A tyrosine in a helix of the target, with a short valine-proline-glycine loop on one side and an arginine on the other, was the landmark of this binding site. The target was a PadR family transcriptional regulator from Saccharothrix saharensis, possibly a single domain of it, and the binder was a nanobody. Every structure and binding effect described here came from prediction, not measurement.

Target sequence: MTPHTRVVLAAVLANHARGEETYGSAVSTERGMYPATVIPILHRIEVLGWLTSRVESDDEWPGDRPRRRYYRPVPGYDARIRDALAEADRRRPLPTLAPLPAKRRTNPG

Starting nanobody: QVQLQESGGGLVQAGGSLRLSCAASGSISSFNNLTWYRQAPGKQREWVATMIRSGSTSYASSVEGRFTLSRDNAKNTVYLQMNSLKPEDTAVYYCNLGLPGREYWGQGTQVTVSS

Computed backbone of the complex, before any changes:
Amino acid sequence: MTPHTRVVLAAVLANHARGEETYGSAVSTERGMYPATVIPILHRIEVLGWLTSRVESDDEWPGDRPRRRYYRPVPGYDARIRDALAEADRRRPLPTLAPLPAKRRTNPG
Amino acid sequence: QVQLQESGGGLVQAGGSLRLSCAASGSISSFNNLTWYRQAPGKQREWVATMIRSGSTSYASSVEGRFTLSRDNAKNTVYLQMNSLKPEDTAVYYCNLGLPGREYWGQGTQVTVSS
């Protein structure tokens, strides 16, 4: 599981815990990733069957932009995703996924 | 369009077994997930089990170890094997097949477990 995939999945789980669905540009903004990186990751994870999605409804869509695609864990799979992230973290720890850290002591880039 | 039809429900004594089937009118190999829900009278619908595209499964804690999902892609059918049934398992069971941006539901099959 790549670092970028772990970041995207962690974002999806965090939003899901708050009762929210996830769309690509929100992840891009929150995690400092290009949409061209985030969107293919979301699609690939959905094809694996870990996520499901929906297109923004008429009630939600303002009409002045393309409709968003909202992602969430497949029913009953949020725990499995969490376990997969915990296993990946045991093998190769990542920095905390808190909002943009200022500067890391050990990580110049 | 995909049509789903559940079958295999019925009346069974506690400790008994049933095998539910969900027959699809189209290929099930292309779906992201194959999911069973149940709804008892006066209760909210509850998630029971999910199989994802890889064949990996997840179960609600109340049924884990007793229920087993499987599929037969050639017959376009999903199965729920229910063993060691309890009165608490009494419900209408619904099959759900999920794709990006859409899902399909069956009409449900009644399972009644007598004490």
């Amino acid at each position: 599981m790549t670092p970028h995939t772990r970041v995207v999945l962690a974002a999806v789980l965090a939003n899901h815990a708050r009762g929210e669905e996830t769309y690509g540009s929100a992840v891009s903004t929150e995690r400092g990733m290009y949409p061209a990186t985030v969107i293919p990751i979301l699609h690939r994870i959905e094809v694996l069957g870990w996520l499901t999605s929906r297109v923004e409804s008429d009630d939600e869509w303002p009409g002045d932009r393309p409709r968003r695609r909202y992602y969430r864990p497949v029913p009953g799979y949020d725990a499995r995703i969490r376990d997969a992230l915990a296993e990946a973290d045991r093998r190769r720890p990542l920095p905390t996924l808190a909002p943009l850290p200022a500067k890391r002591r050990t990580n110049p880039g | 369009q995909v049509q789903l039809q559940e079958s295999g429900g019925g009346l069974v004594q506690a400790g008994g077994s049933l095998r539910l089937s969900c027959a699809a009118s189209g290929s099930i190999s292309s779906f992201n997930n194959l999911t069973w829900y149940r709804q008892a009278p006066g209760k909210q619908r509850e998630w029971v089990a999910t199989m994802i595209r890889s064949g990996s499964t997840s179960y609600a804690s109340s049924v884990e170890g007793r229920f087993t999902l499987s599929r037969d892609n050639a017959k376009n059918t999903v199965y729920l094997q229910m063993n060691s049934l309890k009165p608490e398992d009494t419900a209408v069971y619904y099959c759900n097949l999920g794709l990006p941006g859409r899902e399909y539901w069956g009409q449900g099959t009644q399972v009644t477990v007598s004490s």

Numbering runs sequentially along each chain and follows no antibody scheme. At the start, the nanobody's CDR2 lay against the target's Tyr77 and Arg80, while framework Trp47 covered the target's Pro75 and Gly76. CDR1 and CDR3 both reached the target's helical Glu46. Each design was made by changing the parent, meaning the best nanobody so far, and was compared with it.

Versus the parent, the design changing threonine 57 to asparagine was predicted to bind worse. This CDR2 residue had hydrogen-bonded through its backbone to the target's Arg80, which asparagine only grazed, and neighboring Ser56 lost its bond to the target's Tyr77. Threonine's branched side chain may have helped hold the backbone in place.

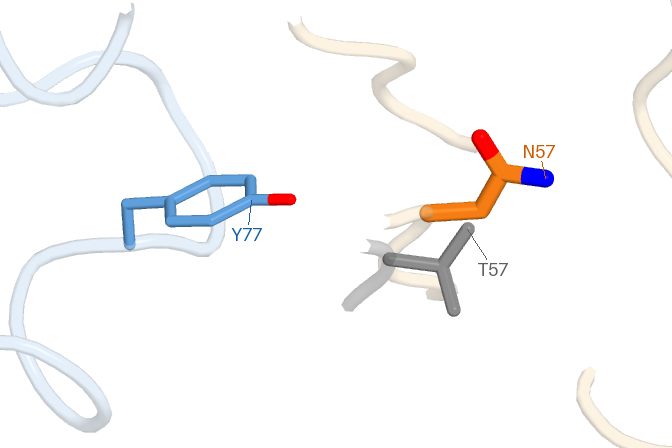
Threonine 57 to asparagine near the target's Tyr77, with the old side chain gray, the new one orange and target residues blue. Each close-up shows one of several predicted models, with close polar atoms joined by dashes; some don't hold up in repeat predictions, and the text doesn't count them.

Following the changes of isoleucine 52 to valine and serine 58 to tyrosine, the nanobody was predicted to bind far more weakly. In CDR2, Ile52 had rested against the target's Gly49 and Tyr77, and Ser58 had bonded to the backbone of its Gly76. No reliable pose emerged, so the effects of shortening one side chain and enlarging the other could not be separated.

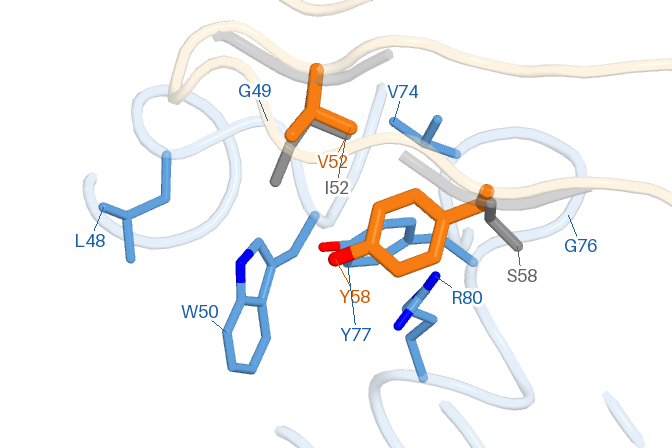
Isoleucine 52 to valine and serine 58 to tyrosine, laid onto the parent's pose near the target's Gly49, Gly76, Tyr77 and Arg80.

Swapped into the parent, asparagine 32 to alanine and leucine 99 to arginine impaired predicted binding. Asn32 in CDR1 had hydrogen-bonded to the backbone of the target's Glu46, which alanine's methyl group cannot do. In CDR3, Leu99 had made no steady contact, and arginine merely brushed Glu46 without forming a salt bridge.

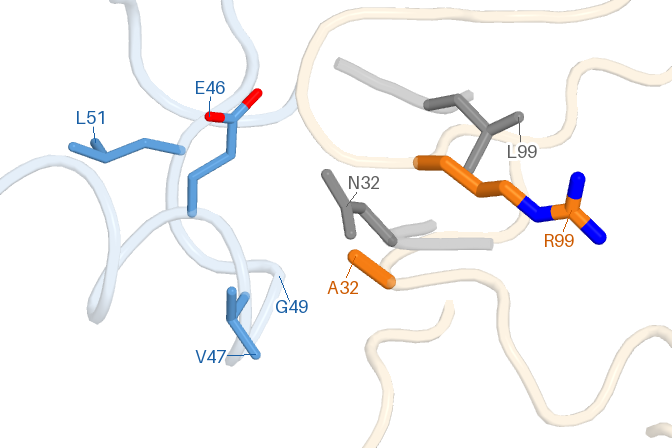
Asparagine 32 to alanine and leucine 99 to arginine beside the target's Glu46, Val47 and Gly49.

For the design with asparagine 33 to tyrosine and serine 56 to arginine, the model's verdict was better binding. Asn33 in CDR1 had touched only the target's Val74. Tyrosine kept that contact and extended to the target's Thr52, lying against it and forming a hydrogen bond. Arg56, meanwhile, gave up serine's bond to the target's Tyr77. The contacts suggested that tyrosine supplied the gain, and both changes passed into the new parent.

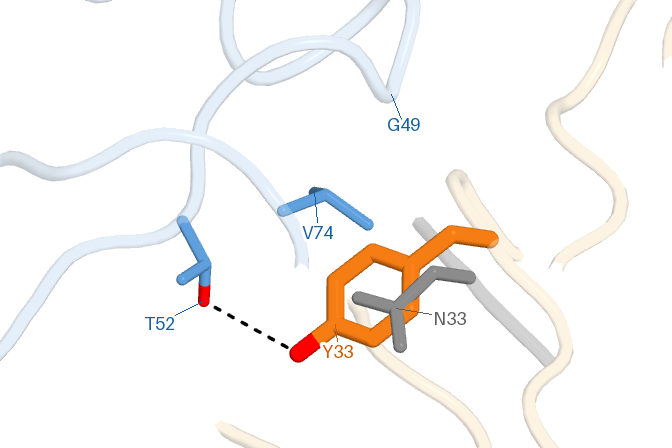
Asparagine 33 to tyrosine with the target's Gly49, Thr52 and Val74.

Tyrosine 33 to phenylalanine, compared with this parent, was predicted to reduce affinity sharply. The ring still met the target's Thr52 and Val74, but without a hydroxyl it could not hydrogen-bond to Thr52. The nanobody's Asn32 also lost its bond to the target's Glu46, and a new salt bridge from CDR3 Glu103 to the target's Arg72 did not compensate. The hydroxyl probably helped position CDR1 as a whole.

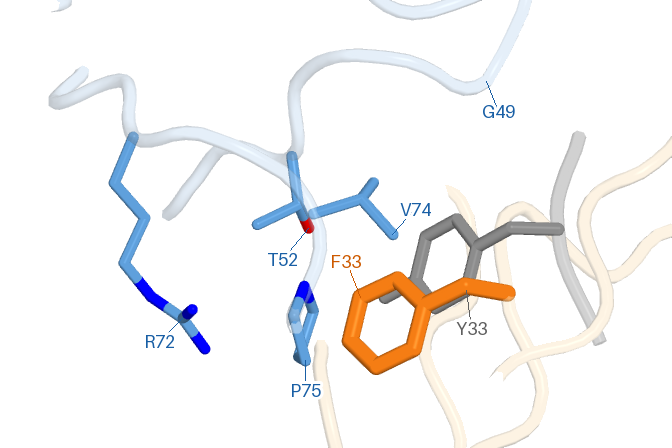
Tyrosine 33 to phenylalanine among the target's Thr52, Arg72, Val74 and Pro75.

Against the same parent, asparagine 32 to tyrosine with tyrosine 33 to asparagine bound far worse in the model. Exchanging these neighbors removed the side chains that had bonded to the target's Glu46 and Thr52, and no dependable pose was found. The ring was apparently not useful just anywhere in CDR1.

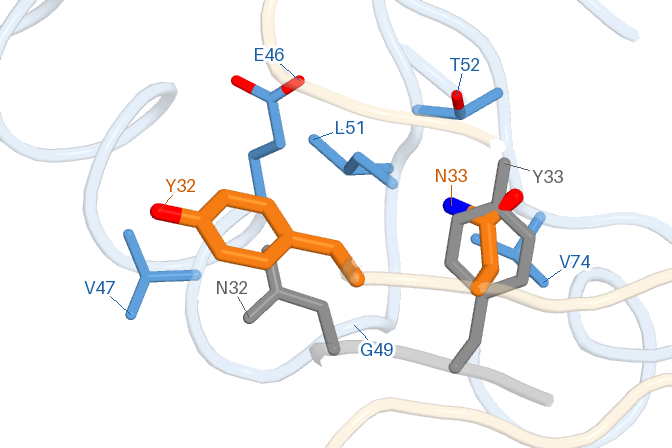
Asparagine 32 to tyrosine and tyrosine 33 to asparagine near the target's Glu46, Val47, Thr52 and Val74.

After tyrosine 33 to methionine and arginine 53 to tyrosine, predicted binding was much weaker. Methionine had no hydroxyl to offer the target's Thr52, and the CDR2 change removed the arginine that had bonded to the backbone of the target's Val47. The complex could not be modelled with confidence, leaving each change's share unknown.

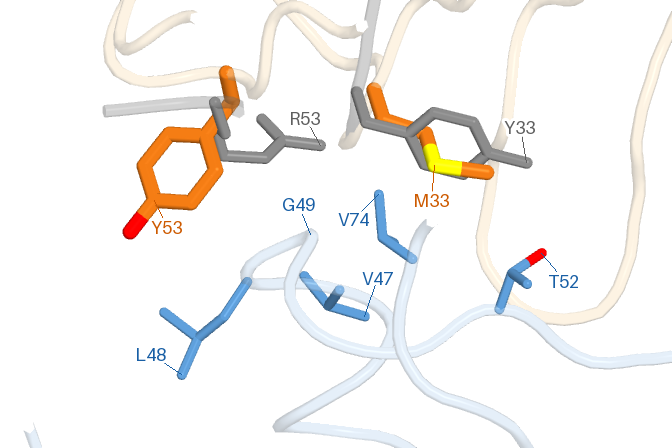
Tyrosine 33 to methionine and arginine 53 to tyrosine near the target's Val47, Leu48, Thr52 and Val74.

Introduced together, asparagine 32 to leucine and tyrosine 33 to phenylalanine impaired computed binding. Neither greasy side chain could keep its predecessor's hydrogen bond, to the target's Glu46 and Thr52 respectively. The pose shifted, and Arg53 in CDR2 lost its bond to the target's Val47. The contacts did not explain why the pair cost less than phenylalanine alone.

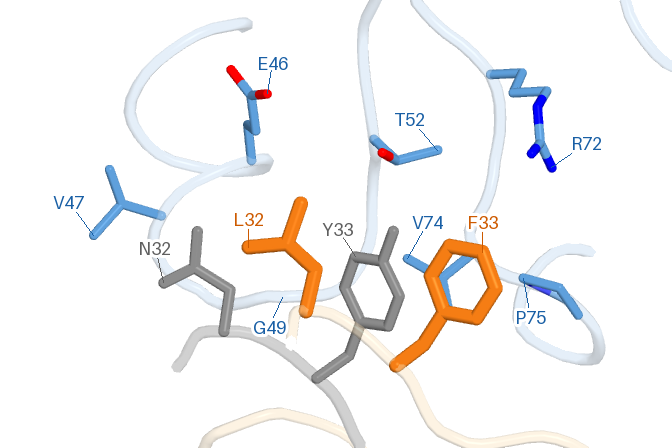
Asparagine 32 to leucine and tyrosine 33 to phenylalanine with the target's Glu46, Val47, Thr52 and Val74.

With arginine 56 to aspartate, the prediction was about the same binding. Both side chains only skimmed the target's Tyr77, which may be why reversing the charge mattered so little. The parent kept its arginine.

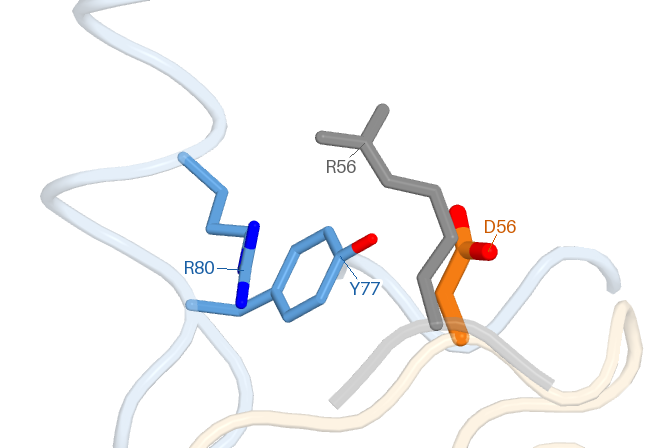
Arginine 56 to aspartate beside the target's Tyr77 and Arg80.

Asparagine 32 to leucine, on its own, was predicted to reduce affinity greatly. Asparagine had bonded to the backbone of the target's Glu46 and nestled against Val47, whereas leucine made only a glancing contact with the target's Thr52. The nanobody's Arg53 and Ser58 lost their bonds to the target's backbone too. Exposed backbone needs a polar partner, a likely reason leucine fitted poorly.

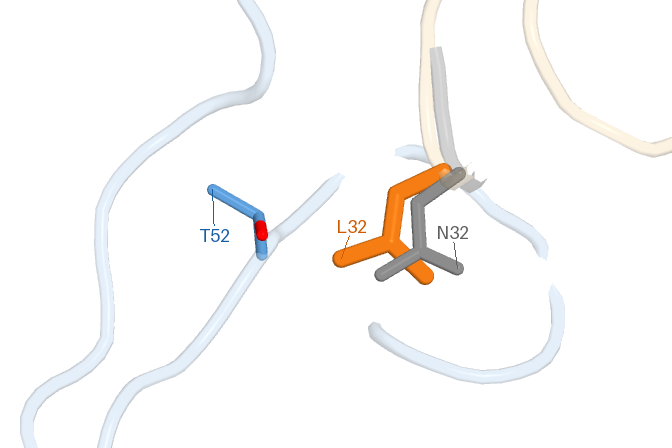
Asparagine 32 to leucine near the target's Thr52, with the parent laid onto the new pose.

Versus the parent, asparagine 32 to serine with arginine 56 to aspartate was predicted to bind better. The smaller serine hydrogen-bonded to the target's backbone at Val47 as well as Glu46, and the nanobody's Arg53 gained a backbone-to-backbone bond with the target's Leu48. Asp56 now bonded to the target's Tyr77 and formed a salt bridge with Arg80. Since aspartate alone had been neutral, serine appeared to make the difference, perhaps by allowing a closer fit. Both changes were carried forward.

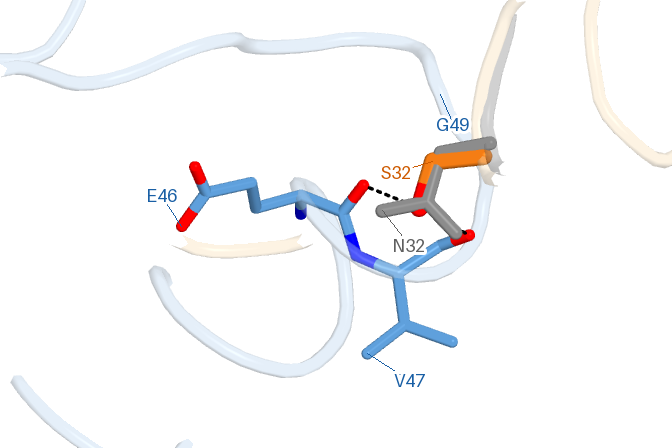
Asparagine 32 to serine with the target's Glu46, Val47 and Gly49.

Following aspartate 56 to isoleucine and proline 100 to threonine, modelled binding was far weaker. Isoleucine leaned on the target's Arg80 but could form neither the salt bridge nor the hydrogen bond to Tyr77. In CDR3, proline had covered the target's His43, Glu46 and Val47, while threonine reached only Glu46. Either loss could have contributed.

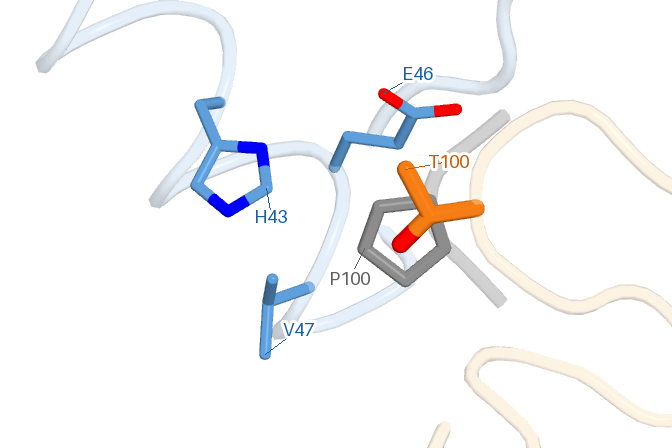
Proline 100 to threonine against the target's His43, Glu46 and Val47.

Placed in the parent, isoleucine 52 to glutamine and leucine 99 to asparagine severely impaired predicted binding. Glutamine kept isoleucine's contacts with the target's Gly49 and Tyr77 and added hydrogen bonds to both, while Asn99 found no steady partner. However, the pose moved and the nanobody's Ser32 lost its hold on the target's Glu46 and Val47. New hydrogen bonds in one place did not guarantee a better interface overall.

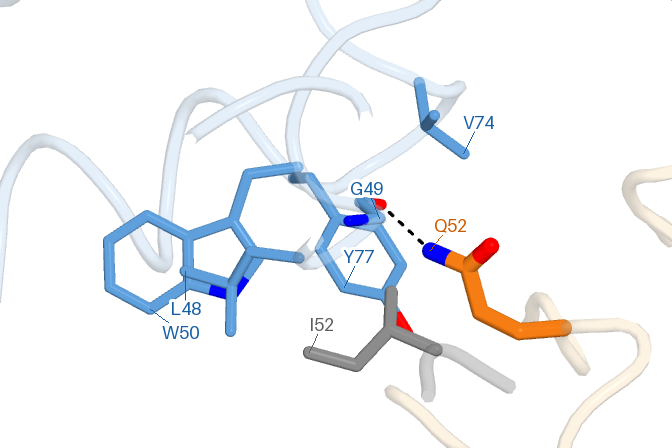
Isoleucine 52 to glutamine among the target's Leu48, Gly49, Val74 and Tyr77.

For aspartate 56 to serine, the computed answer was roughly unchanged binding. Serine made only faint contact with the target's Tyr77 and Arg80, so aspartate's hydrogen bond and salt bridge were evidently dispensable here. Such interactions can be worth little when water competes for them. Aspartate stayed in the parent.

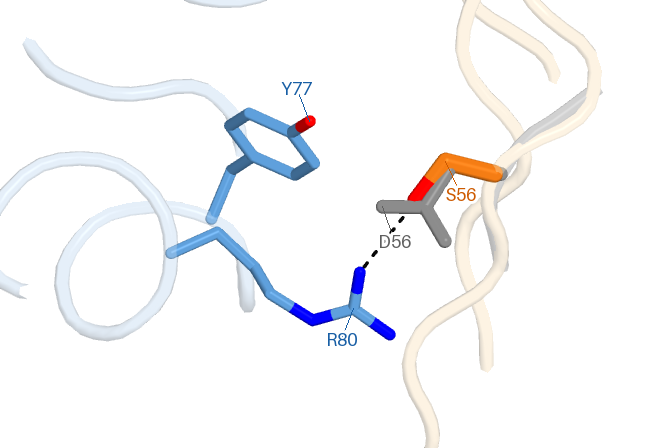
Aspartate 56 to serine beside the target's Tyr77 and Arg80.

Serine 32 to asparagine with tyrosine 33 to asparagine was predicted to lower affinity steeply. This restored the starting CDR1. Asn32 bonded to the target's Glu46 but not Val47, and Asn33 kept the target's Val74 while losing Gly49 and Thr52. Arg53 in CDR2 also let go of the target's Leu48, suggesting that the loops supported each other.

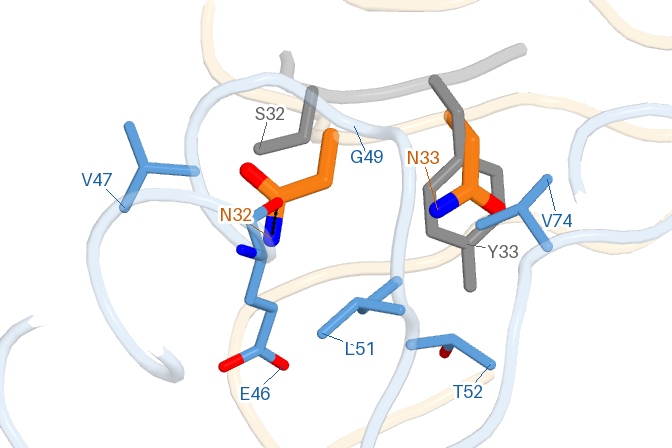
Serine 32 and tyrosine 33, each changed to asparagine, near the target's Glu46, Val47, Thr52 and Val74.

Relative to the parent, proline 100 to asparagine bound about equally well in the model. Asparagine abandoned proline's contacts with the target's His43, Glu46 and Val47, and the pose shifted, breaking the hydrogen bonds of the nanobody's Ser32. Its Tyr33 gained a bond to the target's Arg72 and contact with Pro75. These may have compensated, though the contacts did not clearly explain the tie. Proline was retained.

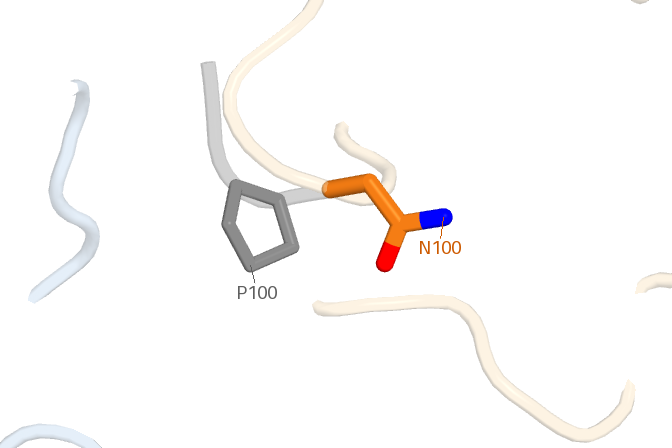
Proline 100 to asparagine, with the parent laid onto the new pose and no target residue close enough to be drawn.

After serine 32 to threonine and arginine 53 to methionine, the nanobody was expected to bind more weakly. Threonine kept a hydroxyl yet lost serine's bonds to the target's Glu46 and Val47, while methionine lost arginine's grip on Val47 and Leu48. The pose shifted as well. Threonine's extra methyl may have crowded the site, but the methionine could equally have been responsible.

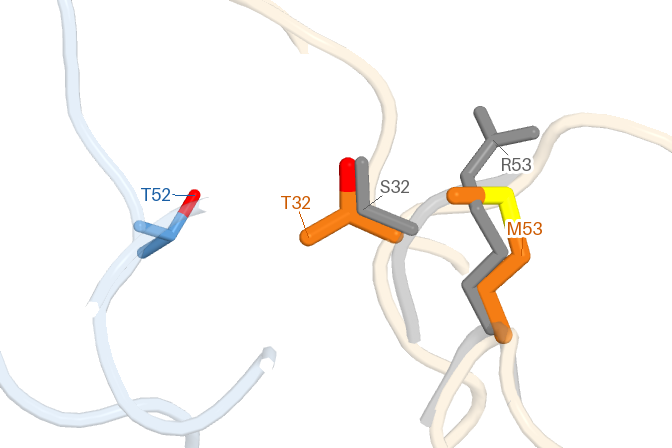
Serine 32 to threonine and arginine 53 to methionine near the target's Thr52, with the parent laid onto the new pose.

Swapped into the parent, serine 58 to proline boosted predicted binding. Serine had hydrogen-bonded to the backbone of the target's Gly76, whereas proline set its ring against Gly76 and Tyr77. Neighboring Thr57 lost its bond to the target's Arg80. Snug nonpolar contact, and perhaps a stiffer CDR2, seemed to outweigh the lost bonds, and this design became the parent.

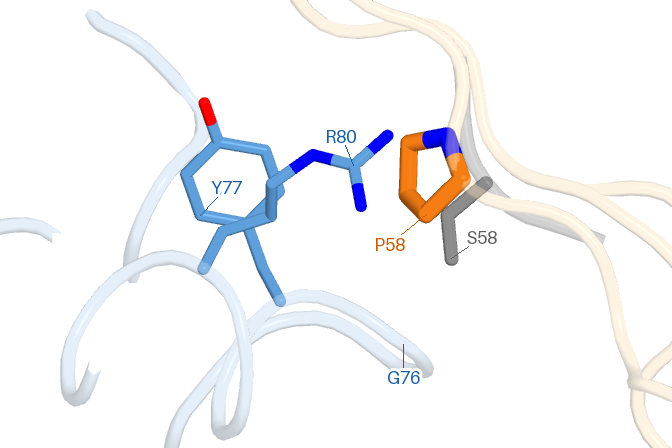
Serine 58 to proline with the target's Gly76, Tyr77 and Arg80.

With aspartate 56 to glycine, the model gave far worse binding. Aspartate's interactions with the target's Tyr77 and Arg80 all but vanished, and the nanobody's Ser32 and Arg53 lost their bonds to the target's Val47. Because serine had been tolerated here in the previous parent, the missing charge was an unlikely sole cause. Glycine's flexibility may have loosened CDR2.

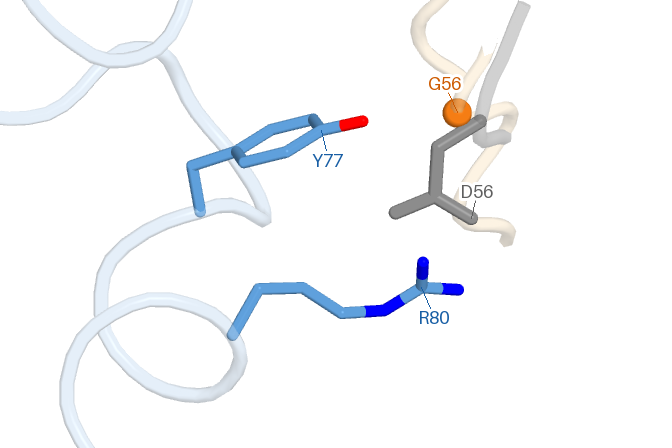
Aspartate 56 to glycine beside the target's Tyr77 and Arg80.

The best design overall combined asparagine 32 to serine, asparagine 33 to tyrosine, serine 56 to aspartate and serine 58 to proline. It was predicted to bind far better than the starting nanobody, through a confidently modelled interface.

Final nanobody: QVQLQESGGGLVQAGGSLRLSCAASGSISSFSYLTWYRQAPGKQREWVATMIRSGDTPYASSVEGRFTLSRDNAKNTVYLQMNSLKPEDTAVYYCNLGLPGREYWGQGTQVTVSS

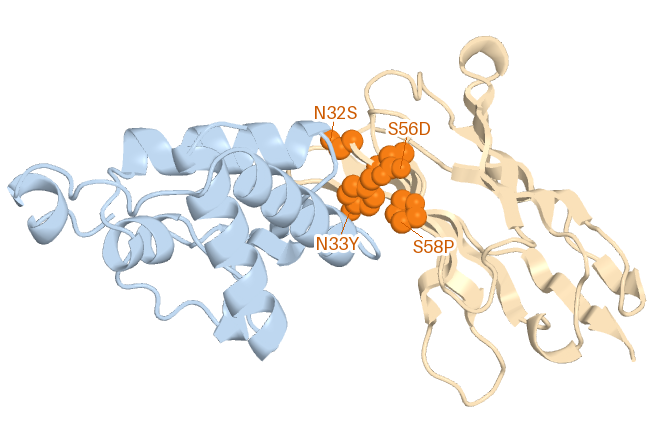
The final complex, with the target pale blue, the nanobody pale orange and side chains that differ from the start shown as orange spheres.

For this target, the predictions favored a small polar side chain at nanobody position 32, ideally serine, to meet the backbone of the target's Glu46 and Val47. At 33 they favored tyrosine, with its ring over the target's Thr52 and Val74 and its hydroxyl bonded to Thr52. At 58 they favored proline against the target's Gly76 and Tyr77.

The nanobody's Ile52, by the target's Gly49 and Tyr77, and its Arg53, by the target's Val47 and Leu48, looked worth keeping, although neither was changed alone. Thr57 was preferred to asparagine, and the nanobody's Trp47 and Thr50, which met the target's Pro75 loop, went untested. Position 56 accepted aspartate, serine or arginine, and position 100 accepted proline or asparagine. The predictions argued against leucine at 32, losing the hydroxyl at 33 and glycine at 56, and against trusting any new hydrogen bond or salt bridge without checking what the rest of the interface gave up.